# Substitutions in a nanobody against a YdhG-like protein

The target is a YdhG-like domain-containing protein from Actinomycetota.

Target sequence: MDEVEKVLAARAPGIAALARRACTLALDVFPDAVVTADADNIGFGAGRGYRGLVFVVTPQRAHVTLGIARGVGLPDPAGLLEGAGKVHRHVKIRGEADLDRPELRALMVAAVSASQ

Starting nanobody, numbered sequentially rather than by an antibody scheme: EVQLLESGGGEVQPGGSLRLSCAASGFLIGLNAVSWYRQAPGKQREWVSTIDWNENIVYAESVKGRFTISRDNAKNTLYLQMSSLRAEDTAVYYCAKEKIDYPGDTPVPDSWGQGTLVTVKP

This is the structural model for those sequences.
Amino acid sequence: MDEVEKVLAARAPGIAALARRACTLALDVFPDAVVTADADNIGFGAGRGYRGLVFVVTPQRAHVTLGIARGVGLPDPAGLLEGAGKVHRHVKIRGEADLDRPELRALMVAAVSASQ
Amino acid sequence: EVQLLESGGGEVQPGGSLRLSCAASGFLIGLNAVSWYRQAPGKQREWVSTIDWNENIVYAESVKGRFTISRDNAKNTLYLQMSSLRAEDTAVYYCAKEKIDYPGDTPVPDSWGQGTLVTVKP
């Protein structure tokens, strides 16, 4: 994705690689996602623009943030979700091991199912 | 480059209403957390309200029930509808793009507009 690569090009190589892995996982879980990006964020949703966003991948200085729509209502037995909002939560991705957790994939699948 | 341009300020009587707008460019408000802040003369800038990318909305206690934050993602524009205005609402109002690192971190604005003045007559 050219839009995705533009976001990643502005980041340190380690963060860019991690963010790319997160985006690959998001598309694997949500293959019909429409991708929307700005300079800092990559959104995955049901429609163009901001309609039906399910995931937002945000490369940060020392980690990658995976925002998850309506995360408060999702089953999260491993306690991966963080955040103080009433509706949304996020997962901080600090390394590839975080992306390899089957609990993360299960959480993301639940988020896509809840968005349908 | 990120730009934020506020408009809609003016003078109003107590109990009156105003709608502020903030036109954003250089980023997509639908993918970000964006906020209103205000600064009364001689006081520190204070947070007013935030809306995030999935429309999670929070307000400062002092404006809850009187102010409504909203956005139009197609126009890339943030709004603040102010009603039941009081003299203590007199301030320069600023739009801000938030840098979000979660949780336990306070959101930190990383870009600001120039502000728009709201004056509520005594």
């Amino acid at each position: 994705m050219d839009e995705v690569e533009k976001v990643l090009a502005a980041r340190a190589p380690g963060i860019a690689a991690l963010a790319r892995r997160a985006c690959t996982l998001a598309l694997d879980v949500f293959p019909d996602a429409v991708v929307t990006a700005d300079a800092d964020n990559i959104g995955f949703g049901a429609g163009r623009g901001y309609r039906g966003l399910v995931f937002v991948v945000t490369p940060q200085r020392a980690h990658v943030t995976l925002g998850i729509a309506r995360g408060v209502g999702l089953p999260d037995p491993a306690g991966l979700l963080e955040g103080a909002g009433k509706v949304h939560r996020h997962v901080k991705i600090r390394g590839e091991a975080d992306l390899d957790r089957p609990e993360l994939r299960a959480l993301m699948v639940a988020a896509v199912s809840a968005s349908q | 480059e990120v730009q934020l341009l506020e408009s809609g300020g003016g003078e109003v009587q107590p109990g009156g209403s105003l709608r502020l707008s903030c036109a954003a460019s250089g980023f997509l408000i639908g993918l970000n957390a964006v906020s209103w802040y205000r600064q009364a003369p001689g006081k520190q800038r204070e947070w007013v309200s935030t809306i995030d990318w999935n429309e999670n909305i929070v307000y400062a206690e002092s404006v809850k029930g009187r102010f409504t934050i909203s956005r139009d993602n197609a126009k890339n524009t943030l709004y603040l509808q102010m009603s039941s205005l009081r003299a203590e609402d007199t301030a320069v109002y600023y739009c801000a793009k938030e840098k979000i690192d979660y949780p336990g971190d306070t959101p930190v604005p990383d870009s600001w507009g120039q502000g728009t003045l709201v004056t509520v007559k005594p």

All structures and outcomes here come from a prediction model, and none has been confirmed by experiment.

## 1. N54D

N54D, in CDR2, ranks worse than the starting nanobody, our first baseline. Asn54 rests against target Ala69, while the aspartate variant cannot be placed reliably. The two side chains are similar in size, so the added charge may be unwelcome in this setting.

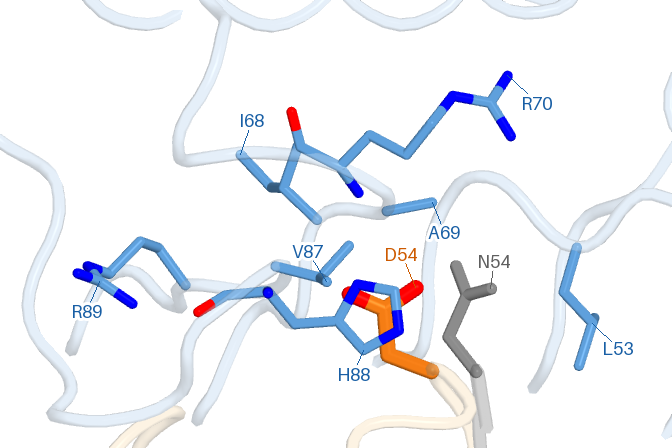
N54D overlaid on the baseline pose, with the old side chain gray, the new one orange and target residues, including Ala69 and Arg70, blue. In every panel, a dashed line is a polar contact in that particular model; the description keeps to bonds found in a majority of the models.

## 2. L28K

The CDR1 substitution L28K is predicted to be harmless but no help, so Leu28 stays. Lysine gives up target Tyr50 and gains a hydrogen bond to the backbone of target Ala37. Both versions bond to target Asp38 through their own backbone, which may explain the tolerance.

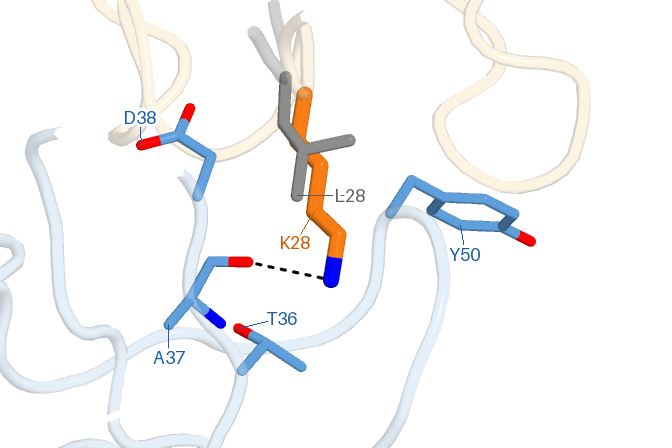
L28K beside target Ala37, Asp38 and Tyr50.

## 3. W53Q

With W53Q in CDR2, the nanobody is far less likely to bind, by the model. Trp53 covers a largely nonpolar patch made of target Leu53, Val56, Gly67, Ile68 and Ala69. Glutamine yields no dependable complex, probably because a smaller, polar side chain cannot replace that broad ring.

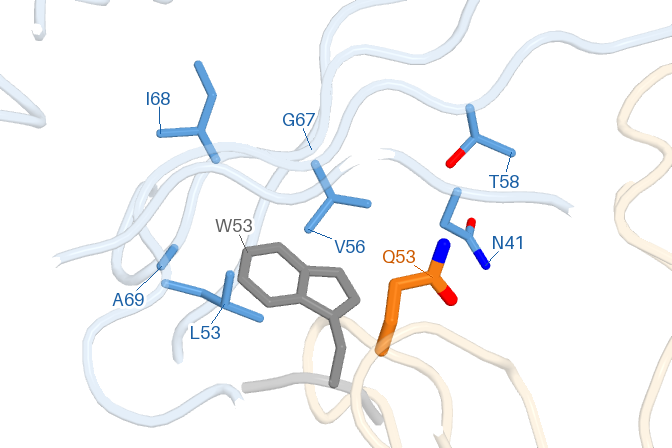
W53Q with target Leu53, Val56 and Gly67 to Ala69.

## 4. D101F

D101F, in CDR3, is far inferior by the score. Asp101 lies against target Gln60 and hydrogen-bonds to target His63. Phenylalanine cannot make that bond and brings bulk to a polar spot, either of which could explain why the pose becomes uncertain.

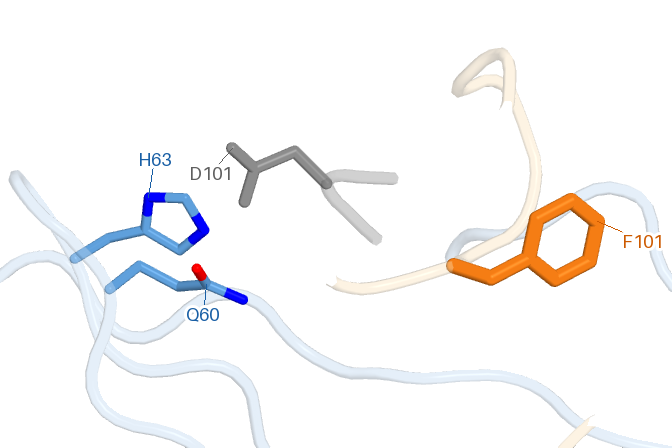
D101F overlaid on the baseline pose near target Gln60 and His63.

## 5. L31E

L31E ranks far worse. In CDR1, Leu31 nestles among target Thr36, Ala37, Asp38, Asn41 and Leu53, and its backbone bonds to that asparagine. The variant has no convincing placement, plausibly because glutamate would partly bury a negative charge beside target Asp38.

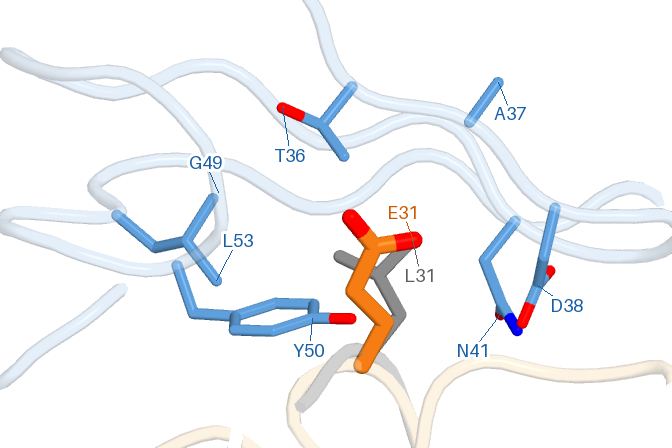
L31E overlaid on the baseline pose among target Ala37, Asp38, Asn41 and Leu53.

## 6. G30S, N54D and P103D

Together, G30S, N54D and P103D are predicted to be helpful, and this design becomes the baseline. Ser30 grazes target Leu53, as glycine did. Asp54 keeps the contact with target Ala69 and adds a hydrogen bond to the backbone of target Arg70. Asp103 just reaches target Lys92, where proline had no consistent partner.

The nanobody also shifts, bringing its Asp52 against target His88 and taking its Leu28 off target Tyr50. Since N54D alone ranks worse, the other substitutions apparently offset or alter its effect, but no single one can take the credit.

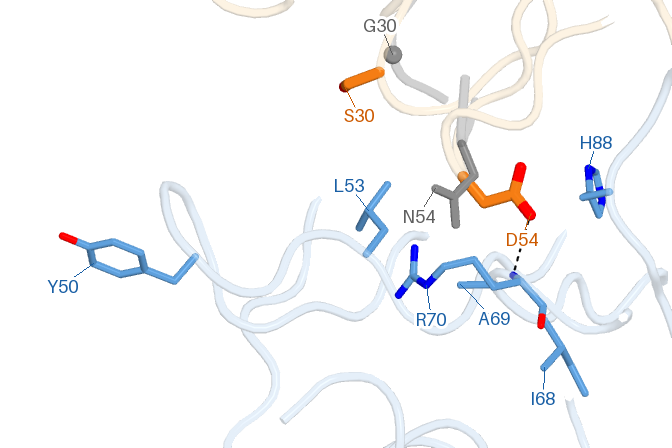
N54D and G30S with target Tyr50, Leu53, Ala69 and Arg70.

## 7. W53S, K97R and I100Y

Combining W53S, K97R and I100Y makes binding far less likely, by the model. In the baseline, Trp53 has extended its patch to target Val54, Phe55 and His88, with a hydrogen bond to the histidine. Ser53 merely brushes target His90.

Arg97 keeps the lysine's salt bridge to target Asp40 and adds one to target Asp38, while position 100 moves from target Val87 to target Gln60 and Arg61. In the altered pose, binder Leu28 loses target Asp38, and binder Asp110 approaches the like charge of target Asp40. Losing tryptophan is the likeliest cause, though this design does not isolate it.

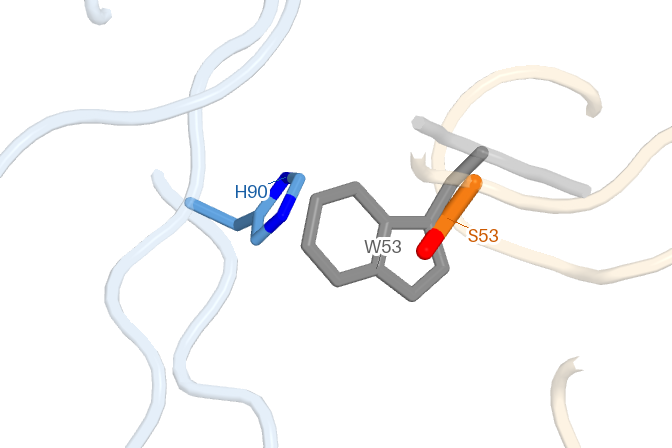
W53S near target His90, with the old binder overlaid on the new pose.

## 8. F27K, W53K and D54Y

The design carrying F27K, W53K and D54Y ranks far worse, and the model cannot settle on a complex. Phe27 only skims target Asp38, so it has little direct contact to lose. The better suspects are replacing Trp53 with a charged chain and removing the Asp54 bond to target Arg70.

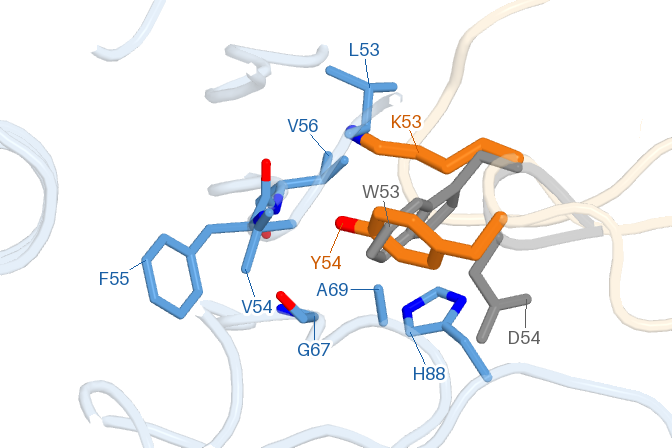
W53K and D54Y overlaid on the baseline pose by target Val56, Ala69 and His88.

## 9. D105L

D105L is predicted to be very harmful. Asp105, in CDR3, sits against target Ala84, and the leucine variant has no reliable pose. That one contact does not explain so large a drop.

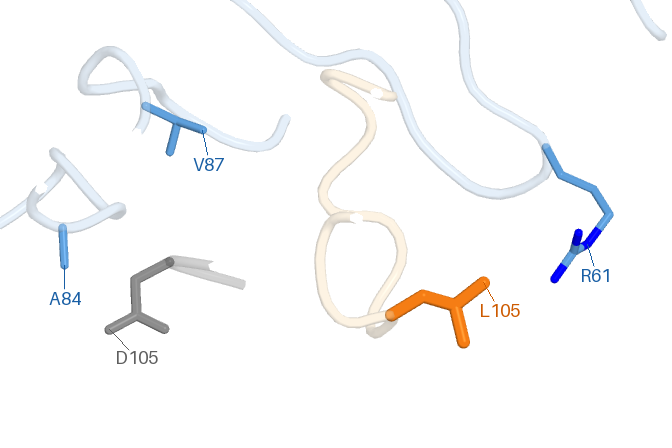
D105L overlaid on the baseline pose near target Arg61, Ala84 and Val87.

## 10. I100L

I100L is superior by the score and joins the baseline. Both isomers touch target Val87, and binder Pro107 now meets that valine too. Moving the branch one carbon outward may let CDR3 settle more snugly while keeping the contact hydrophobic.

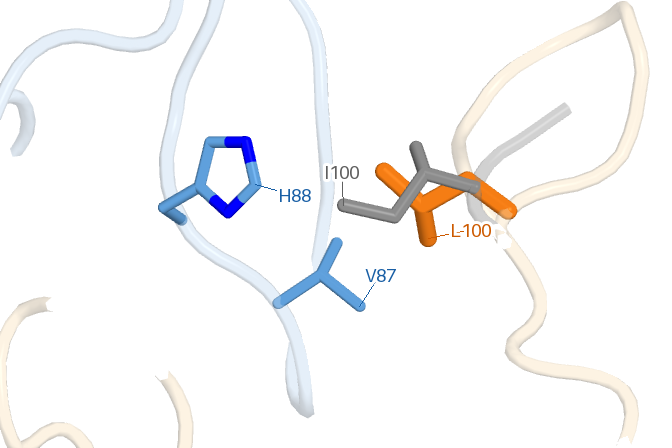
I100L beside target Val87 and His88.

## 11. D54H

D54H ranks far worse than the new baseline. Histidine still touches target Ala69, but bonds to the target backbone at Val87 instead of Arg70. Nearby, binder Asp52 loses its hydrogen bonds to both the backbone and side chain of target His88, suggesting that the ring disrupts more than it adds.

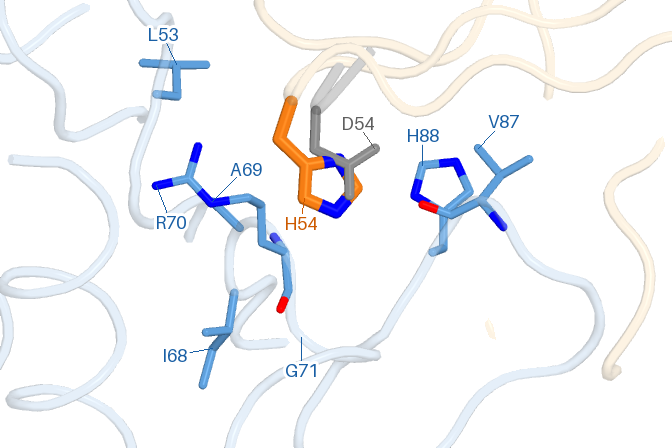
D54H with target Ala69, Arg70, Val87 and His88.

## 12. L31N

By the model, L31N leaves the nanobody far less likely to bind. Leucine's packing against target Ala37, Asp38, Asn41 and Leu53 gives way to an uncertain placement. Neutral asparagine fares badly just as glutamate does, so this site probably needs hydrophobic packing, and charge repulsion cannot be the whole story.

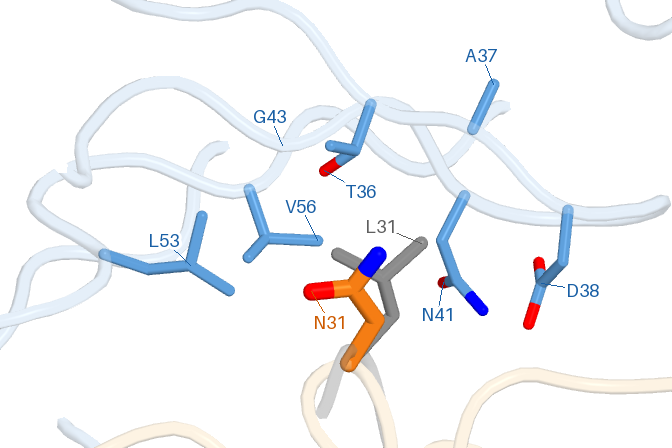
L31N overlaid on the baseline pose among target Ala37, Asp38, Asn41 and Leu53.

## 13. W53P, L100E and P107L

As a set, W53P, L100E and P107L are far inferior by the score, with no trustworthy pose. Proline removes the large Trp53 surface and constrains the CDR2 backbone. Leu100 and Pro107 both lean on target Val87, a poor partner for glutamate. The three effects cannot be separated, so this says little about leucine at 107.

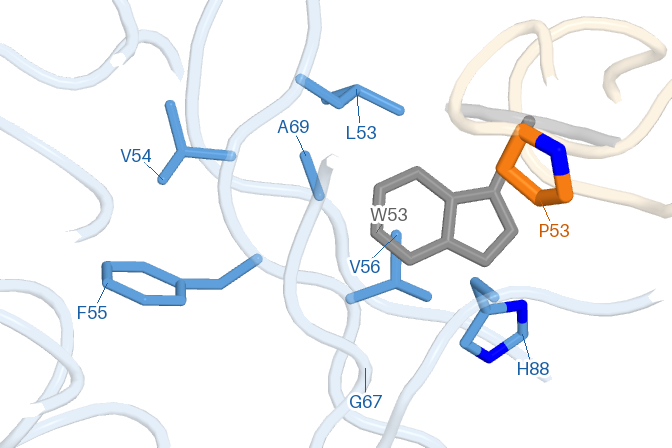
W53P overlaid on the baseline pose by target Leu53 to Val56 and His88.

## 14. P107Y

P107Y ranks better and is carried forward. Tyrosine keeps proline's contact with target Val87, extends to target Lys86 and hydrogen-bonds to target His88. A ring tipped with a hydroxyl seems well suited to this loop's mix of nonpolar and polar groups. Elsewhere, binder Leu100 gains target Gln60 and Thr65, and the backbone of binder Leu31 bonds to target Asn41 again.

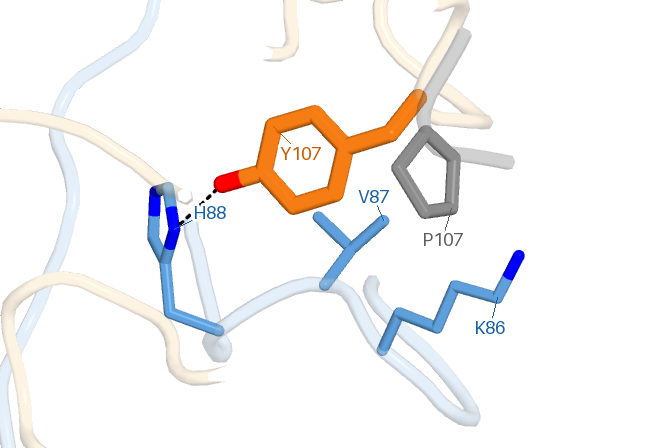
P107Y beside target Lys86, Val87 and His88.

## 15. D52L

The CDR2 substitution D52L is predicted to be harmful. Leucine lies against target Lys86 and His88 but cannot reproduce aspartate's hydrogen bonds to the histidine. Binder Trp53 also loses its bond to that residue, and binder Asn56 its bond to target Gly85. The extra packing apparently does not repay the loss of this polar network.

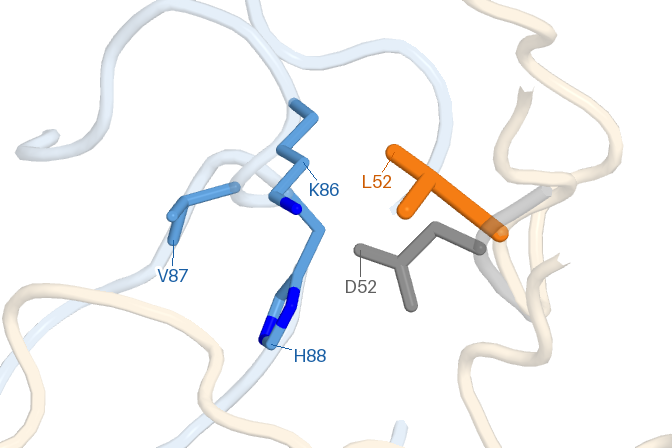
D52L with target Lys86, Val87 and His88.

## 16. W53F

W53F ranks far worse. Phenylalanine retains target Leu53, Ala69 and His88 but no longer reaches target Val54, Phe55, Val56, Gly67 or Ile68, and the hydrogen bond to the histidine disappears. Aromatic character alone seems insufficient: tryptophan's size and ring NH probably both matter.

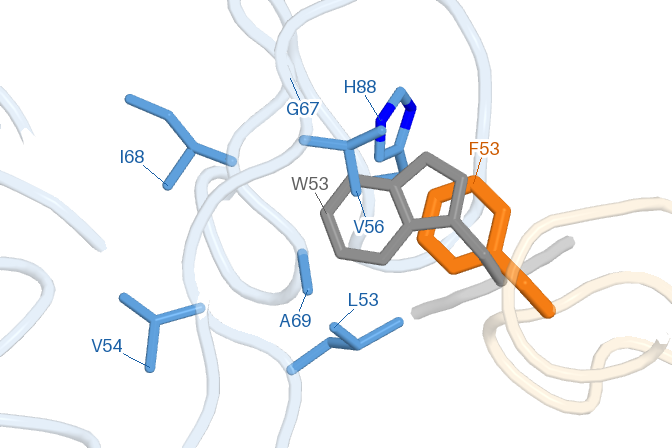
W53F among target Leu53, Val56, Ala69 and His88.

## 17. N56E

N56E makes the nanobody less likely to bind, by the model. Asn56 hydrogen-bonds to the backbone of target Gly85, whereas glutamate makes only glancing contact with target Arg70. The longer side chain, which lacks an amide donor, presumably cannot keep that bond. New contacts from binder Asp54 to target Arg70 and binder Asn73 to target Tyr50 do not compensate.

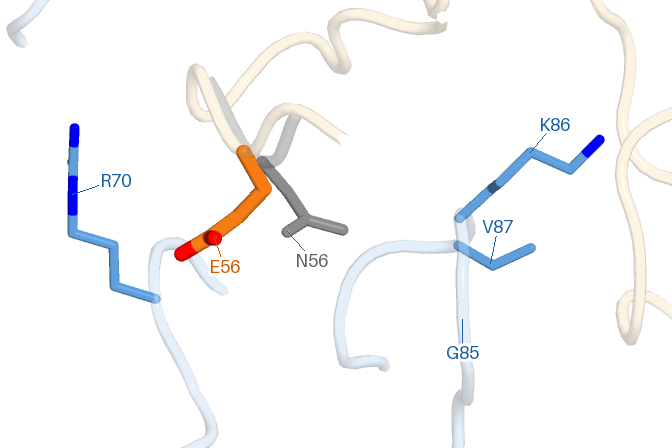
N56E near target Arg70, Gly85 and Lys86.

## The final nanobody

Design 14 is the best overall. It carries G30S, N54D, I100L, P103D and P107Y, ranks far better than the start and has a confidently predicted interface.

Final sequence: EVQLLESGGGEVQPGGSLRLSCAASGFLISLNAVSWYRQAPGKQREWVSTIDWDENIVYAESVKGRFTISRDNAKNTLYLQMSSLRAEDTAVYYCAKEKLDYDGDTYVPDSWGQGTLVTVKP

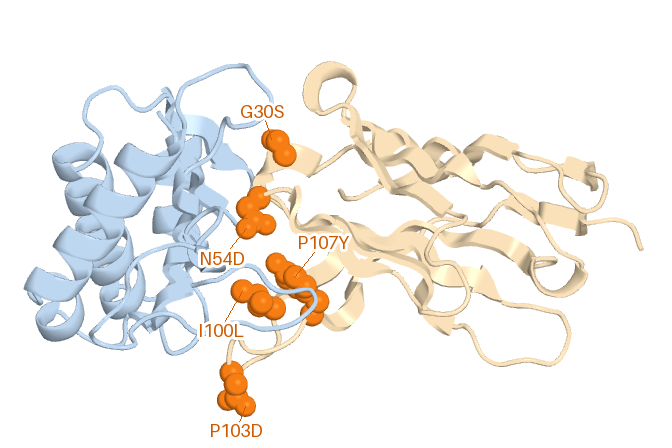
The final complex, with the target pale blue, the binder pale orange and side chains that differ from the start as orange spheres.

## What this target wants from a binder

The predictions favor two hydrophobic anchors. Binder Trp53 spans target Leu53 to Val56 and Gly67 to Ala69, while binder Leu31 fits beside target Ala37 and Asn41. Hydrogen bonds from binder Asn32 and the Leu28 backbone to target Asp38 accompany the second anchor, and position 28 tolerates lysine.

Along the target loop from Gly85 to His88, the model prefers short polar side chains from CDR2, namely Asp52 and Asn56, together with packing from Leu100 and Tyr107 in CDR3. Binder Asp54 is supported only in the company of Ser30 and Asp103.

The predictions also favor keeping binder Asp101 and Asp105. In the final model, Asp105 forms a salt bridge with target Lys92 despite lying near target Glu82, and binder Lys97 pairs with target Asp40.

The binder changes to avoid, by these predictions, are a smaller residue at 53, a polar one at 31, histidine at 54, glutamate at 56, and hydrophobic replacements for the aspartates at 52, 101 and 105.